# Side-chain choices in a minibinder against a biotin-binding protein

A surface that mixes acidic and aliphatic side chains poses a chemical problem: a binder has to cover the nonpolar groups while leaving the nearby carboxylates either water or a polar partner. The target here, a biotin-binding protein from Alphaproteobacteria (possibly a single domain of it), presents such a surface on its strands and adjoining loops. The binder is a helical minibinder of 78 residues.

Target sequence: MTDIMIPNLGNEISEAEITEWLVGIGEEVEEGDVVLLISTTKTALEIEAPVSGKISQINFSEGDLVQIGDVVGQIE

Starting binder sequence: SNNAFDNLTPIQRVQVVQILTRATRTQARSGRADFARRLLERLRGALGRASEEISRATADRIVRELEEFIDREAALAQ

A model of the two together, with the target as the first chain:
């Protein structure tokens, strides 16, 4: 079981908004797959699956604010 | 949601298009045509929202080229 986390977002940016989940609970993904789009005050970013497996949990909805280190979902 | 996408700047709207284009191509090449087609549908939405930044002719060409690429990769995986 591996956490999908919000990474370091650059200098003095600690917060992002969930723009769109590209996958849902129960979906199989491969390491490197883009699973989530987020946006900061400066840019839009993709979040990639850290490992291959099945999405077991999604903790935030589109439009929610998240911070560096937040666990936004899980892969098992 | 409409609210999250409505908050994007023009630059961020183009960035979303670029991310979805690359992701669609990657999934098609990996033999995951169904996922690639779902990403293409999200890309169509993103292109519609980026209509000030990306011309309709360019958007139509992007979609057509990706549809053809997905079809070609799916045939090779058969």
């Amino acid at each position: 079981m591996t956490d999908i986390m919000i990474p370091n977002l650059g200098n003095e940016i600690s917060e992002a908004e969930i723009t769109e989940w590209l996958v849902g609970i129960g979906e199989e993904v491969e390491e490197g797959d883009v699973v989530l789009l987020i946006s900061t005050t400066k840019t839009a970013l993709e979040i990639e699956a850290p490992v291959s497996g099945k999405i077991s949990q999604i903790n935030f909805s589109e439009g929610d604010l998240v911070q560096i280190g937040d666990v936004v979902g899980q892969i098992e | 949601s409409n609210n999250a996408f409505d908050n994007l700047t023009p630059i961020q709207r183009v960035q979303v298009v670029q991310i979805l284009t690359r992701a669609t191509r990657t999934q098609a090449r990996s033999g995951r045509a169904d996922f690639a087609r779902r990403l293409l549908e999200r890309l169509r939405g993103a292109l519609g929202r980026a209509s000030e930044e990306i011309s309709r002719a360019t958007a139509d060409r992007i979609v057509r080229e990706l549809e053809e690429f997905i079809d070609r990769e799916a045939a090779l995986a058969q």

All structures, and all gains, losses and ties in binding, are computed rather than measured.

In the starting model, binder helix 2 runs from target T40 and T43, across L45 and L37, to D33, while helix 3 lies against target E20, L22, V23 and E27. Each step makes one edit to the parent sequence, meaning the best design so far, and is judged against it.

1. The predicted effect on affinity of A to Q at position 4 is detrimental. In binder helix 1, A4 only grazes target E17, I18, T19 and G63, whereas the longer glutamine rests against target E62. That contact may not repay the cost of confining a flexible polar side chain. The parent sequence keeps A4.

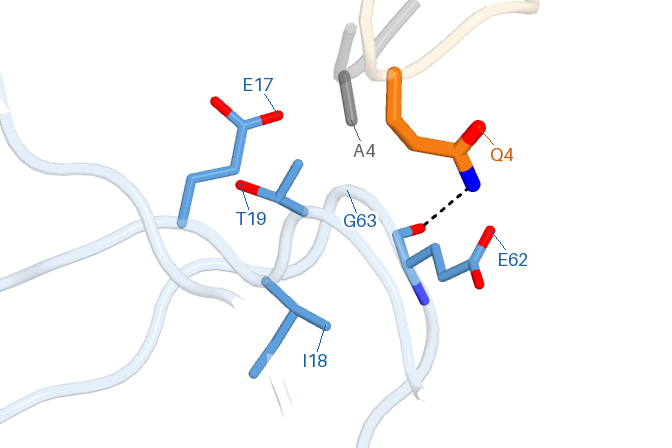
A to Q at binder position 4, with the old side chain in gray, the new one in orange, and target E17, I18, T19, E62 and G63 in blue. These views use one predicted model apiece and draw its polar contacts as dashes; some don't hold up in repeat predictions, and the text doesn't count them.

2. Computed against the parent sequence, F to A at position 5 is strongly positive for binding. Neither side chain at this helix 1 position does more than brush target T19, but with alanine in place, binder L8 settles against that threonine. The bulky ring plausibly hinders the neighbouring loop from seating. A5 is carried forward.

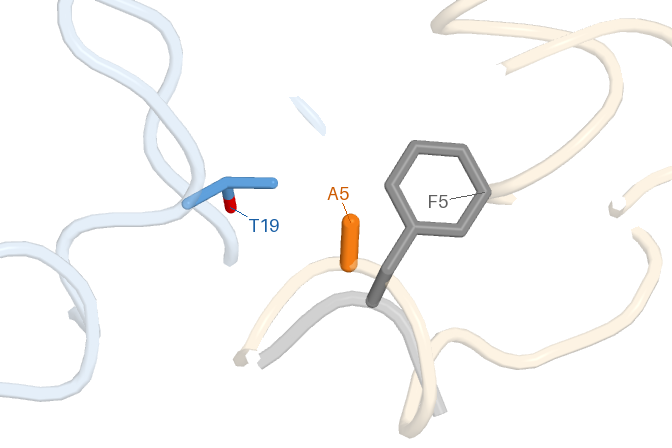
F to A at binder position 5, shown with target T19.

3. The modelled outcome of L to M at position 20 is a large loss in engagement of the target. Binder L20, in helix 2, sits against target L22 and L37; with methionine, the binder cannot be placed reliably, so there are no new contacts to interpret. This nonpolar patch probably suits the compact branch of leucine better than a longer, more flexible chain.

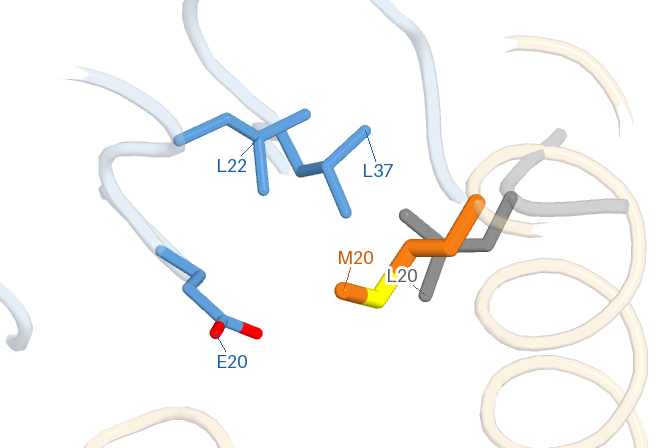
L to M at binder position 20, shown with target E20, L22 and L37.

4. With L to E at position 8, binding is predicted to be severely impaired. L8 is the binder loop residue that has rested on target T19 since step 2, and the glutamate variant yields no dependable bound arrangement. A likely reason is that leucine can cover the threonine's methyl group, while a carboxylate is costly to shield from water, especially on an acidic surface. L8 stays.

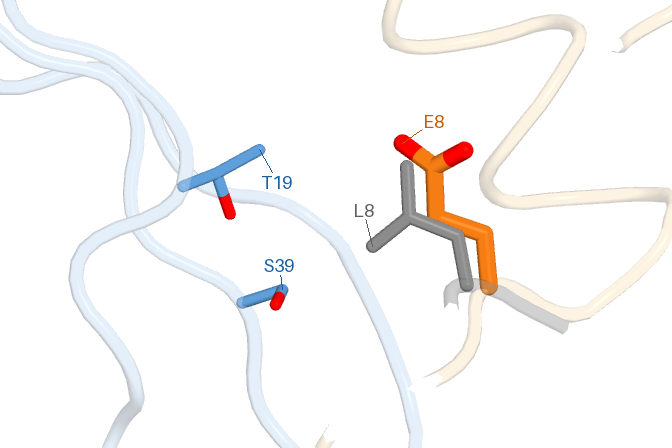
L to E at binder position 8, shown with target T19 and S39.

5. Given Q to E at position 27, expected binding drops. Binder Q27, in helix 2, hydrogen-bonds to target D33. Glutamate has nearly the same shape but lacks the amide's donor group and brings a negative charge close to the aspartate. Trading a hydrogen bond for repulsion is the probable cause, and Q27 remains.

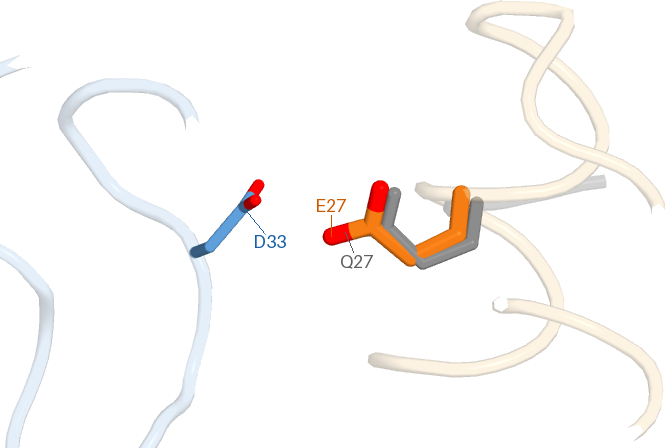
Q to E at binder position 27, shown with target D33.

6. Against the parent sequence, A to S at position 4 likely loses on predicted binding. Binder A4 now lies against target E17 and T19. Serine keeps those contacts and adds hydrogen bonds to target E17 and the I18 backbone, but binder Q12 loses its packing against target A44. The new bonds may merely replace bonds to water, or may shift the binder at a cost elsewhere. A4 is retained.

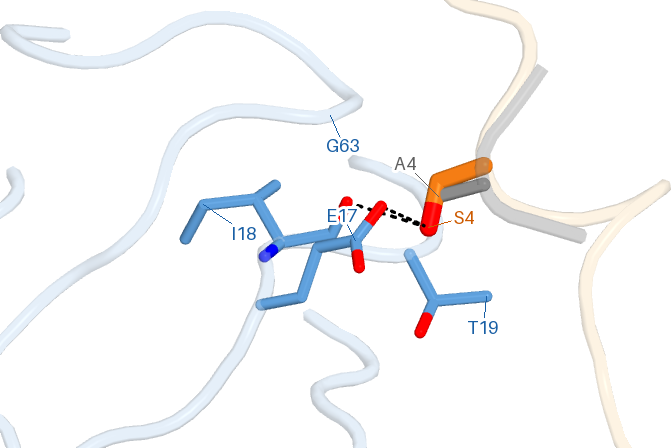
A to S at binder position 4, shown with target E17, I18, T19 and G63.

7. For R to H at position 42, the computed effect on affinity is beneficial. In binder helix 3, R42 lies over target E20 and L22, forms a salt bridge with E20 and hydrogen-bonds to the target W21 backbone. Histidine keeps the packing and hydrogen-bonds to E20, giving up the salt bridge and the backbone bond. The contacts alone do not explain the gain, although a less flexible side chain may cost less to hold in place. H42 joins the parent sequence.

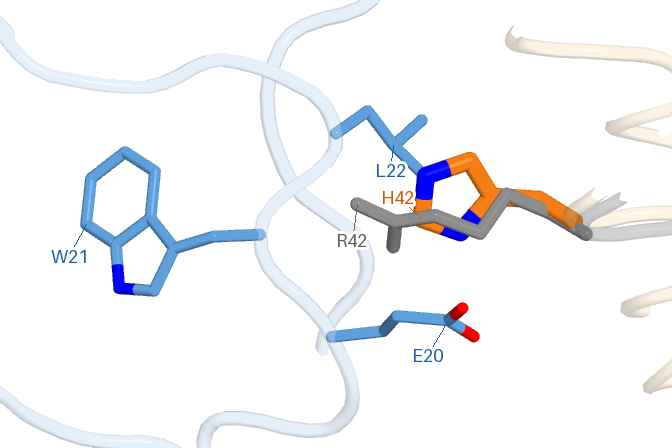
R to H at binder position 42, shown with target E20, W21 and L22.

8. Modelled beside the parent sequence, F to Y at position 35 is negative for binding. Binder F35, in helix 3, leans on target V23 and D33. Tyrosine stays against D33 and hydrogen-bonds to the target V34 backbone, but no longer covers V23. The polar bond seems a poor exchange for that nonpolar contact, and the edit is dropped.

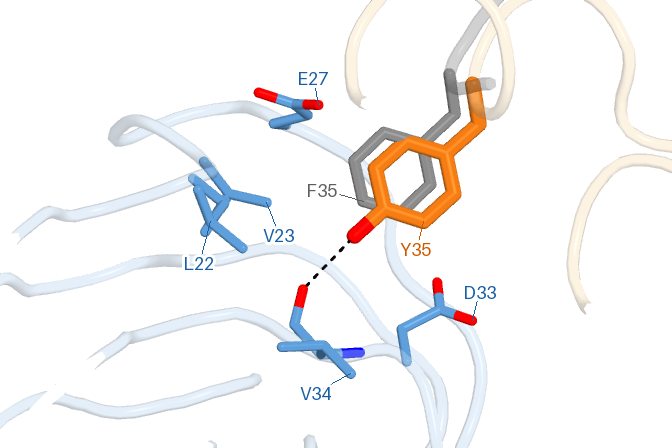
F to Y at binder position 35, shown with target L22, V23, E27, D33 and V34.

9. The outcome of F to M at position 35 is a large predicted loss in target engagement. Methionine gives up the ring's packing against target V23 and D33 and only skims target E27, E28 and D33. Together with step 8, this suggests that the site favors a broad, rigid ring, preferably without a hydroxyl. F35 stays.

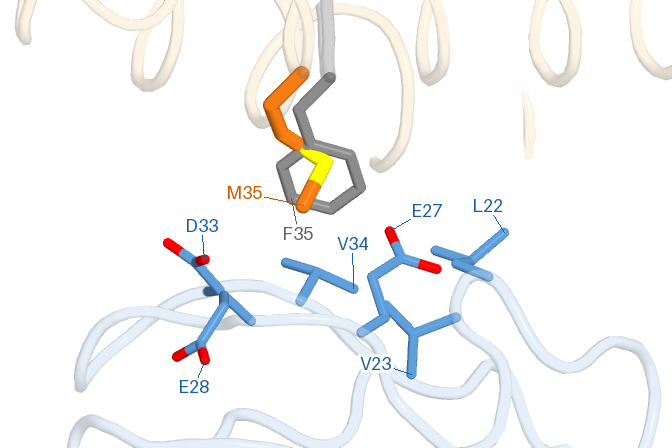
F to M at binder position 35, shown with target L22, V23, E27, E28, D33 and V34.

10. Under D to E at position 71, modelled binding is preserved. Neither residue at this position in binder helix 4 makes a lasting contact with the target, and the charge is unchanged, so the extra methylene presumably has little to act on. A tie does not replace the parent sequence, which keeps D71.

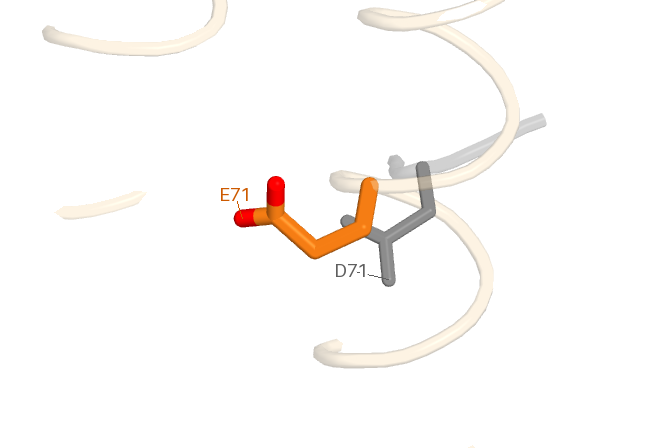
D to E at binder position 71, with no target residue near enough to draw.

11. Given T to L at position 21, computed binding stays about level. The position belongs to binder helix 2, directly beside L20, yet neither threonine nor leucine engages the target consistently. Added nonpolar surface apparently earns nothing without a partner to cover, even on an interface helix. T21 is kept.

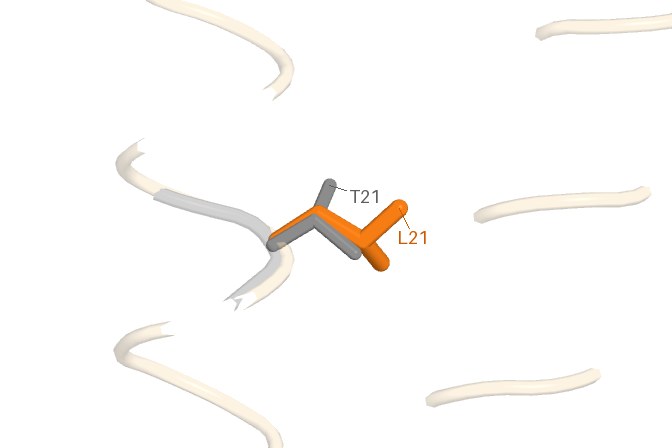
T to L at binder position 21, with no target residue near enough to draw.

12. Against the parent sequence, I to V at position 19 is predicted to lose heavily on binding. Binder I19, in helix 2, nestles against target L37, L45 and E46. Valine is just one carbon smaller, but with it the binder's placement becomes uncertain. The full reach of isoleucine appears necessary to fill this part of the interface, and I19 remains.

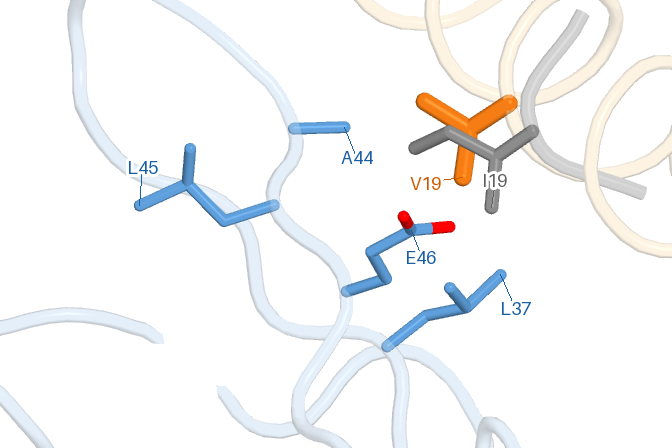
I to V at binder position 19, shown with target L37, A44, L45 and E46.

13. The expected effect on affinity of R to K at position 32 is detrimental. From a binder loop, R32 lies along target E30 and forms a salt bridge with target D33. Lysine forms salt bridges with E30 and D33 but loses the packing. The flat guanidinium group may therefore supply a fit that charge alone cannot. R32 stays.

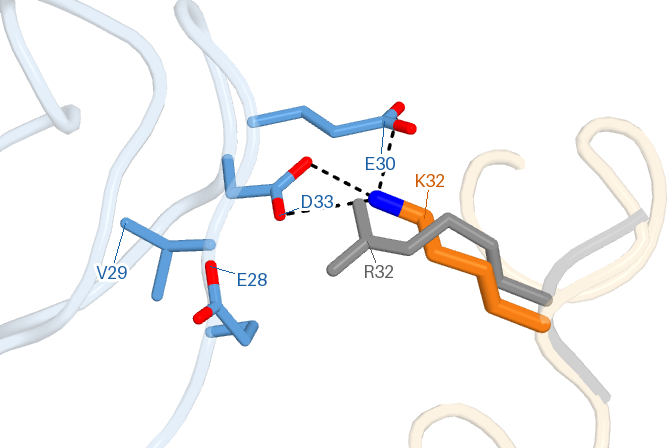
R to K at binder position 32, shown with target E28, V29, E30 and D33.

14. Compared with the parent sequence, S to K at position 30 is computed to be positive for binding. Binder S30, in helix 2, has no persistent contact with the target, whereas lysine forms salt bridges with target E30 and D33. Its length and positive charge probably bring this acidic patch within reach. K30 is carried forward.

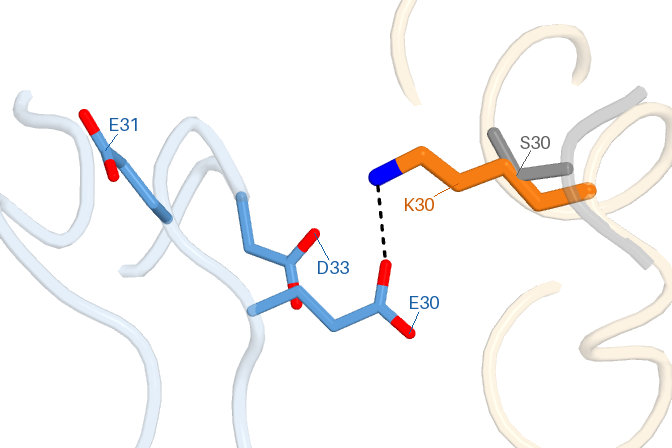
S to K at binder position 30, shown with target E30, E31 and D33.

15. For G to Q at position 48, the predicted outcome is essentially no change in engagement. Neither residue at this position in binder helix 3 holds a contact with the target. Glutamine generally suits a helix better than glycine does, but any such advantage does not show here, and G48 is retained.

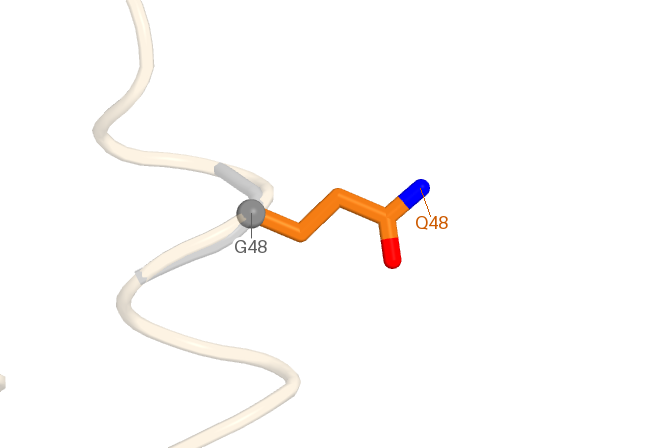
G to Q at binder position 48, with no target residue near enough to draw.

16. With N to T at position 2, binding is expected to be preserved. In the binder's N-terminal loop, N2 hydrogen-bonds to the target T19 backbone and to target E62, against which it also rests. Threonine maintains none of these contacts, so the tie suggests that they contribute little, perhaps because water serves about as well near a chain end. The parent sequence keeps N2.

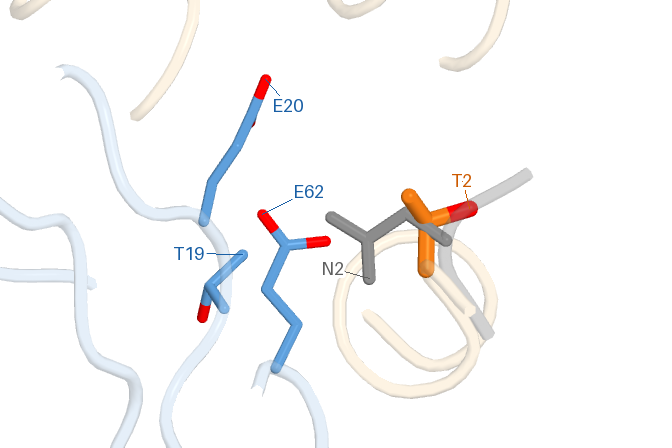
N to T at binder position 2, shown with target T19, E20 and E62.

17. Given K to R at position 30, modelled binding stays roughly level. Binder K30 pairs with target E30 and D33, while arginine keeps only the salt bridge to D33. A long cationic side chain that reaches the acidic patch seems to matter more than the exact pairing. K30 remains.

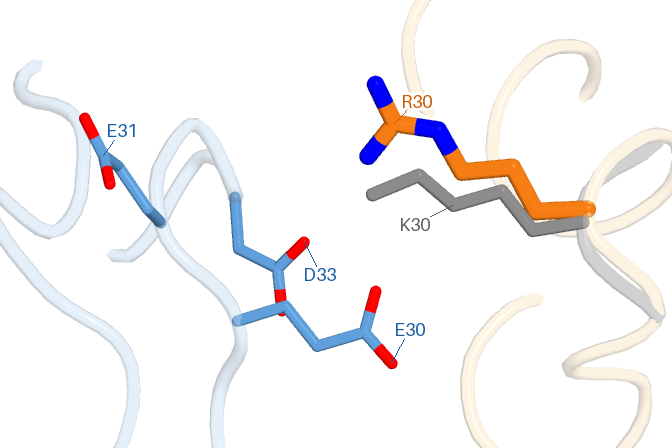
K to R at binder position 30, shown with target E30, E31 and D33.

The best design of the series carries F to A at position 5, R to H at position 42 and S to K at position 30. Its predicted binding is far better than that of the starting design, and its interface is modelled with confidence.

Final binder sequence: SNNAADNLTPIQRVQVVQILTRATRTQARKGRADFARRLLEHLRGALGRASEEISRATADRIVRELEEFIDREAALAQ

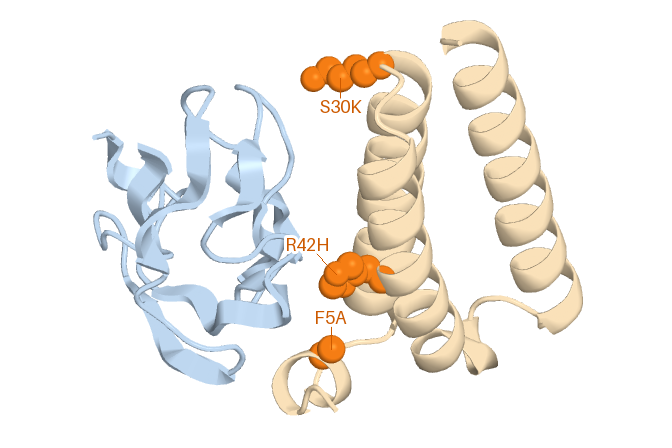
The whole final complex, with the target in pale blue, the binder in pale orange and the side chains that differ from the start as orange spheres.

Against this target, the predictions favor a closely fitted nonpolar centre: binder I19 against target L37 and L45, binder L20 against target L22 and L37, and binder F35 against target V23. Even conservative replacements at these positions carry a predicted cost. Near target T19, the models prefer leucine at binder position 8, with small alanines at positions 4 and 5.

Around that centre, they favor partners for the target's carboxylates. The patch at target E30 and D33 suits glutamine at binder position 27, lysine or arginine at 30, and arginine at 32. Beside target E20, histidine does better than arginine at binder position 42. In the final model, binder R22, R38 and R49 also pair with target E46, E27 and E20 respectively, and binder Q12 and Q15 hydrogen-bond around target T40 to A44, although no step tests these residues.

The predictions argue against glutamate at binder positions 8 and 27, glutamine or serine at 4, phenylalanine at 5, a shorter side chain at 19, and methionine at 20 or 35. They show nothing gained from the edits at positions 21, 48 and 71, which lack stable target contacts, and they favor keeping existing packing over adding a hydrogen bond at its expense.